# Nanobody designs against an SRPBCC family protein

The target was an SRPBCC family protein from Actinomycetota.

Target sequence: MAESVKDSIDISATAEEIFDVATDFEKYPEWNPQIKKVKILETDEDGYATEVWFEVDAKVRKVKYTLEYDYSKWPKGYSWKLVEGDVKKLSGSYKFDEFEDVTDVTYQLSIDPGFSVPGFLKRQGEKQIVKGALEDLKKRVEKG

Starting nanobody, numbered sequentially along the chain: EVQLVESGGGLVQAGGSLRLSCVASGITVEITILAWYRQPPGNERDWVATIMGSSTHYADSVKGRFTVSRDNAKNTLYLQMNSLEPEDTATYYCWDVGKFIWGQGTLVTVSS

All structures and binding effects described here were predicted, and none was measured.

## Design 1: Ile33Thr/Trp95Phe

Ile33Thr/Trp95Phe was expected to reduce affinity sharply relative to the starting nanobody, which remained the current lead. In that lead, Ile33 of CDR1 rested against target Gln124, and Trp95 of CDR3 covered target Phe115 and Val117. Both replacements were smaller and may have left nonpolar surface uncovered, although the variant could not be placed reliably.

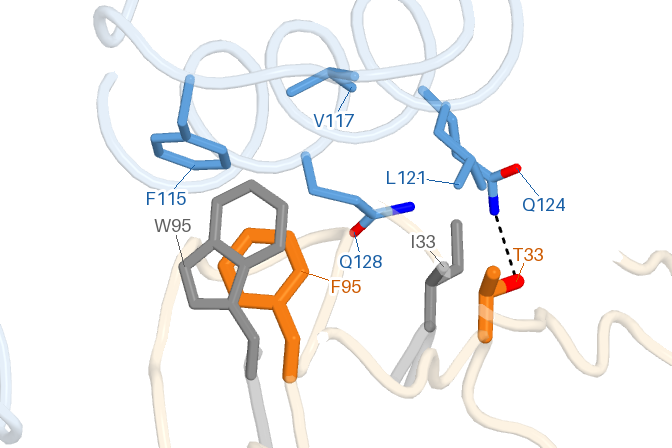
Trp95Phe and Ile33Thr near target Phe115, Val117 and Gln124, with old side chains in gray, new ones in orange and target residues in blue. Dashes in these pictures mark polar contacts in a single prediction; only those that persist from model to model count as bonds in the text.

## Design 2: His57Tyr/Gly98Lys

By the model, His57Tyr/Gly98Lys was much less likely to bind and was dropped. His57 of CDR2 had contacted target Phe120, while Gly98 of CDR3 only grazed target Gly125, Gln128 and Ile129. No dependable complex emerged. Burying a lysine charge against that helix could have been costly, but the tyrosine might equally have been responsible.

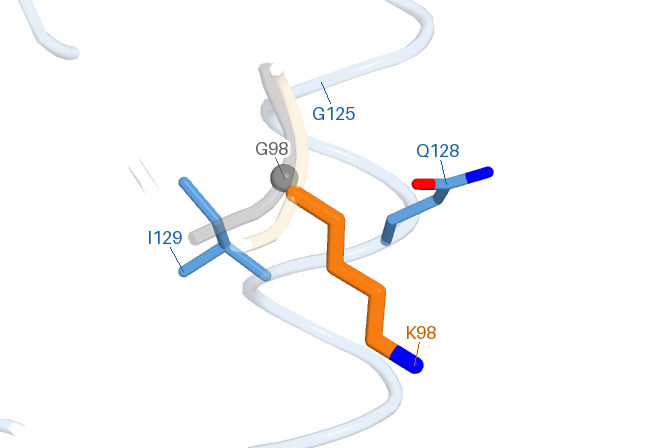
Gly98Lys beside target Gly125, Gln128 and Ile129.

## Design 3: Gly98Pro/Phe100Glu

Gly98Pro/Phe100Glu was expected to reduce affinity greatly, leaving the current lead unchanged. Phe100 of CDR3 had lain against target Pro113 and Phe115, a nonpolar surface poorly suited to a carboxylate. Proline may also have constrained the loop where Gly98 approached the target helix. The binding arrangement was too uncertain to test either explanation.

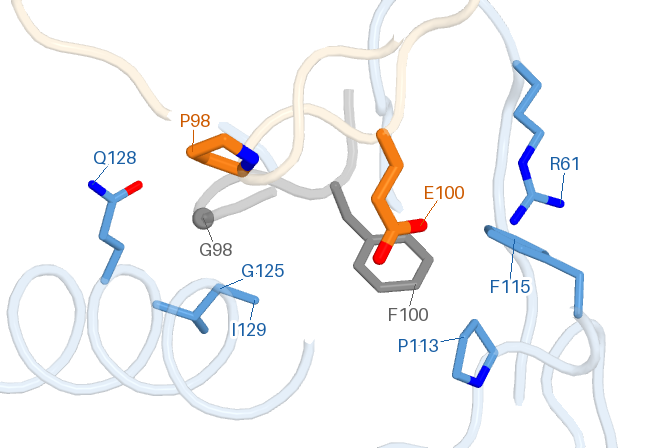
Phe100Glu and Gly98Pro with target Pro113, Phe115, Gly125, Gln128 and Ile129.

## Design 4: Thr50Leu/Trp95Gln

With Thr50Leu/Trp95Gln, the model made binding far less likely, and neither mutation was kept. Thr50 of CDR2 had touched target Phe120, and Trp95 had covered target Phe115 and Val117. The variant had no credible placement. Glutamine probably substituted poorly for the broad indole ring, and leucine may have needed more room than threonine.

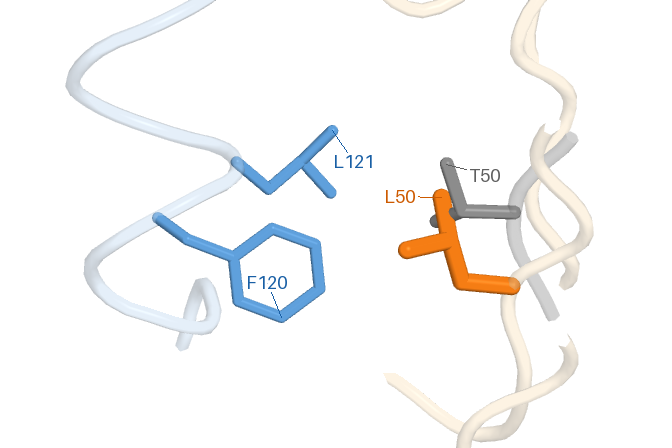
Thr50Leu near target Phe120 and Leu121.

## Design 5: Met52Leu/Phe100Tyr

Met52Leu/Phe100Tyr was expected to enhance affinity and became the current lead. In CDR2, Leu52 preserved methionine's contacts with target Phe120 and Gln124. Tyr100 still met target Pro113 but exchanged Phe115 for Ile111 and Ile129.

Elsewhere, nanobody Lys99 gained side-by-side contact with target Gln34, Ile101 reached target Ala58, and Thr50 lost target Phe120. The repositioned aromatic ring was a plausible source of the gain, though its effect could not be separated from that of Leu52.

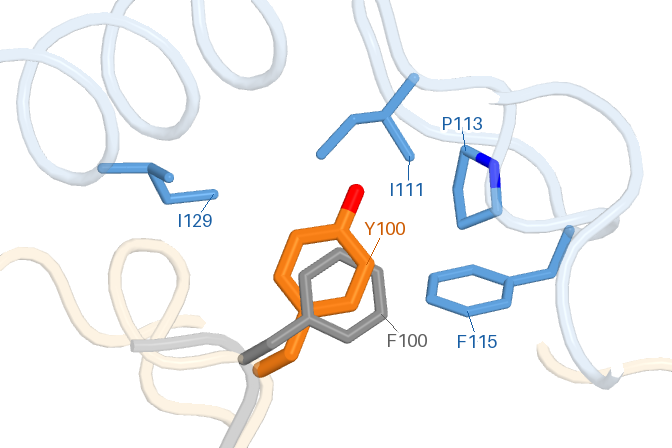
Phe100Tyr among target Ile111, Pro113, Phe115 and Ile129.

## Design 6: Trp95Leu/Gly98Phe

Trp95Leu/Gly98Phe was predicted to be much less likely to bind than the current lead and was set aside. No trustworthy complex was obtained. Leucine offered target Phe115 and Val117 less surface than Trp95 had, and a rigid phenyl ring may have fitted badly where Gly98 had skimmed target Gly125, Gln128 and Ile129.

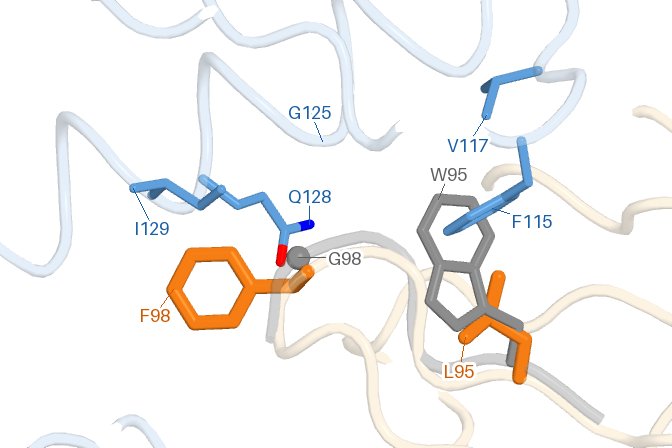
Gly98Phe and Trp95Leu with target Phe115, Val117, Gly125, Gln128 and Ile129.

## Design 7: Thr50Tyr/Tyr100Leu

Thr50Tyr/Tyr100Leu was expected to reduce affinity, so the current lead stood. Tyr50 kept threonine's contact with target Leu121 and added Pro118, but nanobody Trp47 and His57 both lost target Phe120, perhaps because the larger ring got in their way. Leu100 held only target Ile129, giving up Ile111 and Pro113, and nanobody Lys99 no longer rested on target Gln34. These losses apparently outweighed the gain.

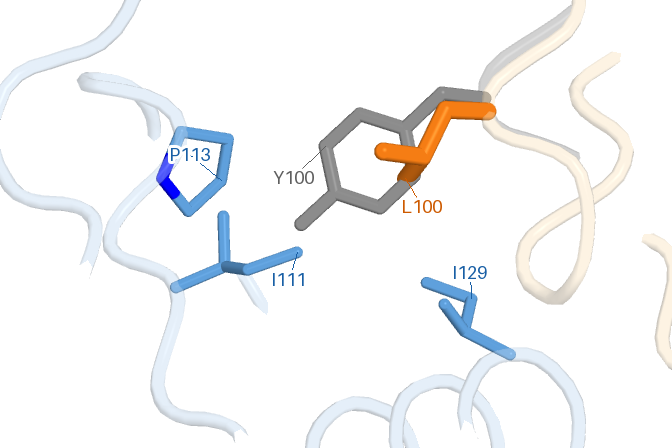
Tyr100Leu beside target Ile111, Pro113 and Ile129.

## Design 8: Ala35Thr/Gly98Leu

The model rated Ala35Thr/Gly98Leu more likely to bind, making it the current lead. Thr35 of CDR1 settled against target Leu121, which alanine had only brushed. Leu98 likewise turned glycine's marginal approach into firm contact with target Gly125, Gln128 and Ile129. Both mutations seemed to fill gaps, with the absent side chain of target Gly125 leaving room for leucine.

At the nanobody's N-terminus, Val2 formed a backbone hydrogen bond with target Lys59, and Gln3 leaned on the same residue. Tyr100 traded target Ile129 for Val87, Val97 lost target Gly125, and the backbone of Lys99 lost its hydrogen bond to target Gln34.

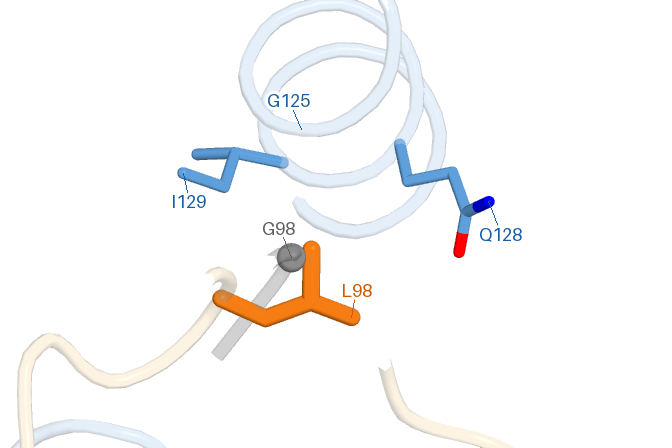
Gly98Leu against target Gly125, Gln128 and Ile129.

## Design 9: His57Phe/Tyr100Asp

His57Phe/Tyr100Asp was expected to reduce affinity substantially and was discarded. Tyr100 had occupied a hydrophobic patch formed by target Val87, Ile111 and Pro113, where a short, charged aspartate would probably be unfavorable. Phenylalanine could in principle have maintained His57's contact with target Phe120, but the complex was too uncertain to tell.

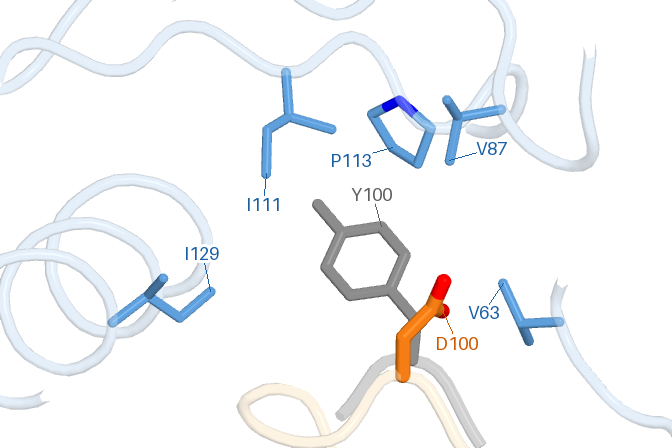
Tyr100Asp, laid onto the earlier design's pose, near target Val87, Ile111 and Pro113.

## Design 10: Leu98Tyr/Tyr100Ala

For Leu98Tyr/Tyr100Ala, modelled binding was far less likely, and the current lead was retained. The nanobody shifted on the target. Tyr98 met target Gln124 and Gln128 but lost leucine's contacts with Gly125 and Ile129. Ala100 left the patch at target Val87, Ile111 and Pro113 and only grazed Ala58.

Nanobody Val2 and Gln3 released target Lys59, and Ile33 lost target Gln128. Lys99 regained its backbone hydrogen bond to target Gln34 and Ile101 reached target Lys59, but these seemed poor compensation for the lost hydrophobic contacts.

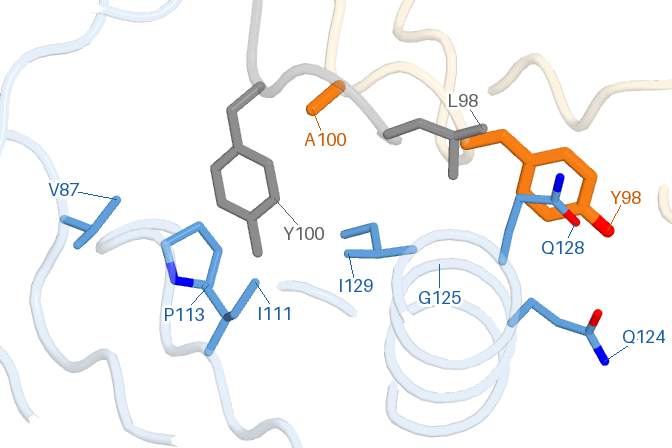
Leu98Tyr and Tyr100Ala with target Val87, Ile111, Pro113, Gln124, Gly125, Gln128 and Ile129.

## Design 11: Thr50Trp/His57Asp

A large reduction in affinity was expected from Thr50Trp/His57Asp, which was not adopted. In the current lead, Thr50 made only slight contact with target Phe120 and Leu121, while His57 lay against Phe120. Tryptophan may have overfilled the gap, and aspartate replaced a ring with a negative charge beside a hydrophobic residue. No reliable structure distinguished these possibilities.

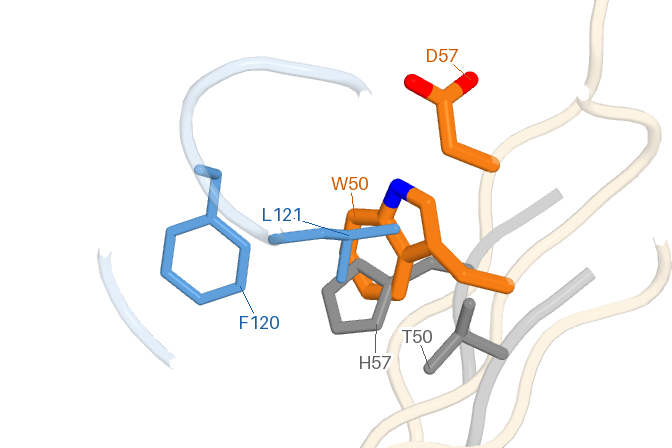
Thr50Trp and His57Asp near target Phe120 and Leu121.

## Design 12: His57Arg/Ile101Arg

His57Arg/Ile101Arg left the nanobody much less likely to bind, by the model, and was rejected. His57 had contacted target Phe120, and Ile101 of CDR3 had rested on target Ala58. The variant found no convincing position. Long, charged side chains may have suited neither nonpolar contact, and Arg101 might also have been repelled by nearby target Lys59.

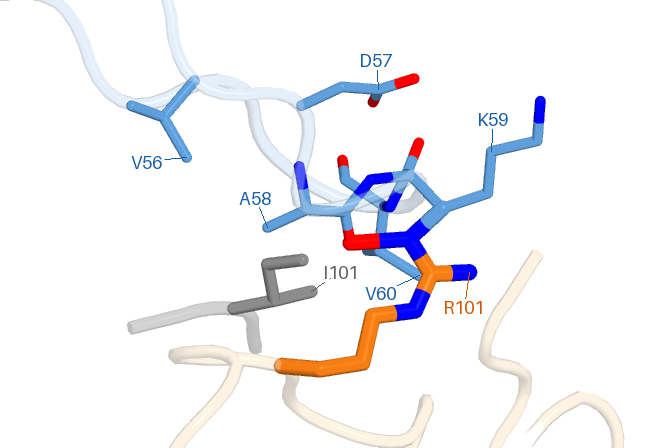
Ile101Arg beside target Val56, Asp57, Ala58, Lys59 and Val60.

## Design 13: Ile33Lys/Ile101Ser

Ile33Lys/Ile101Ser was expected to reduce affinity markedly, and both isoleucines were retained. Ile33 had fitted against target Gln124 and Gln128, and Ile101 against target Ala58. The new complex could not be modelled with confidence. A flexible, charged lysine and a small, polar serine probably reproduced little of that close nonpolar fit.

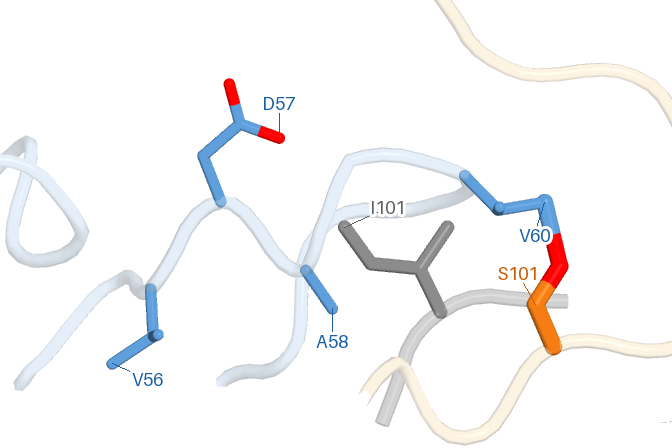
Ile101Ser near target Val56, Asp57, Ala58 and Val60.

## Design 14: Leu52Arg/Lys99Arg

The model judged Leu52Arg/Lys99Arg far less likely to bind, so neither mutation went forward. Leu52 had contacted target Phe120 and Gln124, and Lys99 had donated a hydrogen bond to the backbone of target Pro33. Arginine conserved the charge at position 99 but introduced one at position 52. That made Leu52Arg the likelier cause, although no dependable placement supported the inference.

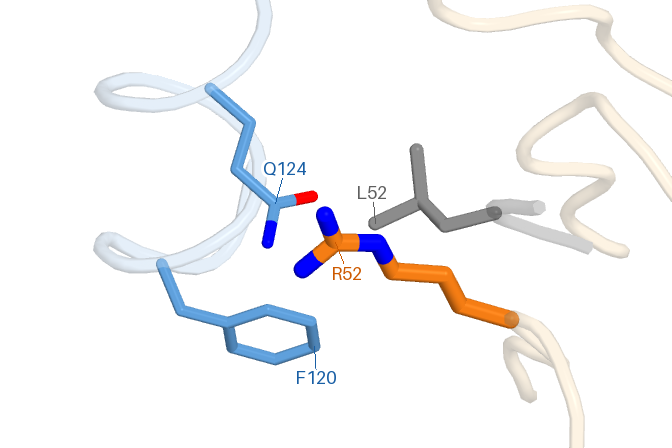
Leu52Arg beside target Phe120 and Gln124.

## Design 15: Ile31Lys/Thr50Val

Ile31Lys/Thr50Val was expected to enhance affinity and became the current lead. Position 31 in CDR1 made no consistent target contact as either isoleucine or lysine. Val50 sat firmly against target Phe120 and Leu121, which threonine had only skimmed, and nanobody Trp47 also gained Leu121. Swapping a hydroxyl for a methyl plausibly made the site more hydrophobic without crowding it, though Val50 was not tested alone.

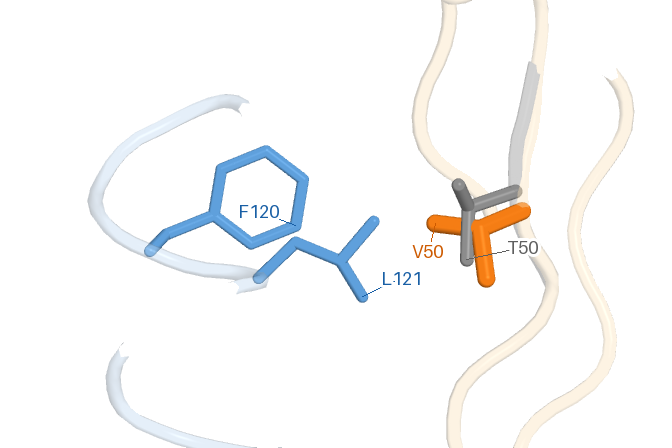
Thr50Val against target Phe120 and Leu121.

## The resulting nanobody

Design 15 was the best overall, carrying Ile31Lys/Ala35Thr/Thr50Val/Met52Leu/Gly98Leu/Phe100Tyr. Its interface was predicted with confidence, and it was expected to have much higher affinity than the starting nanobody.

Final sequence: EVQLVESGGGLVQAGGSLRLSCVASGITVEKTILTWYRQPPGNERDWVAVILGSSTHYADSVKGRFTVSRDNAKNTLYLQMNSLEPEDTATYYCWDVLKYIWGQGTLVTVSS

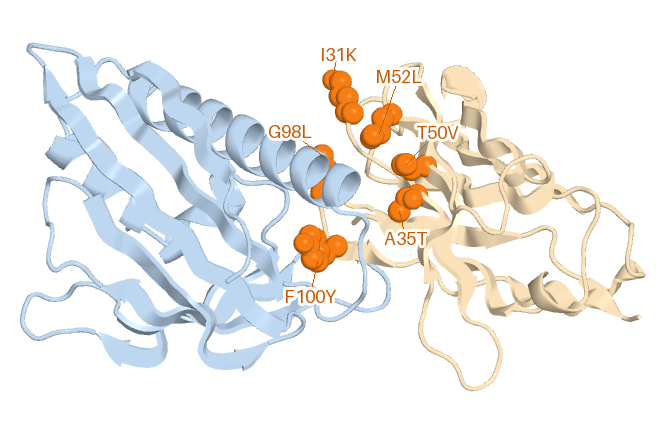
The whole final complex, with the target in pale blue, the nanobody in pale orange and side chains that differ from the start as orange spheres.

## What the predictions favored

The predictions favored close, largely nonpolar coverage of the target's helical stretch from Phe120 to Ile129 and the loop before it. Nanobody Trp47, Val50, Leu52 and His57 surrounded target Phe120, while Thr35, Trp47, Val50 and Val97 met target Leu121. Farther along, Ile33 and Leu98 covered the helix around target Gln128. Compact side chains suited positions 35 and 50, and aliphatic ones suited 33, 52 and 98.

Aromatic residues were favored on the adjoining surface. Nanobody Tyr37, Trp95 and Trp102 gathered around target Phe115, with Tyr37 also hydrogen bonding to the backbone of target Ser116. Tyr100 covered target Val87, Ile111 and Pro113. At the edge, Ile101 met target Val56 and Ala58, the backbone of Val2 bonded to target Asp57 and Lys59, and Glu1 formed a salt bridge with target Lys62. Like charges remained close between nanobody Glu1 and target Asp57, and between nanobody Arg45 and target Arg61.

The predictions argued against replacing Trp95 or His57, losing the ring at position 100, enlarging position 50 beyond valine, placing proline or an aromatic ring at 98, and adding charge at the nonpolar contacts. Because every design paired two mutations, these preferences for individual positions remained inferences.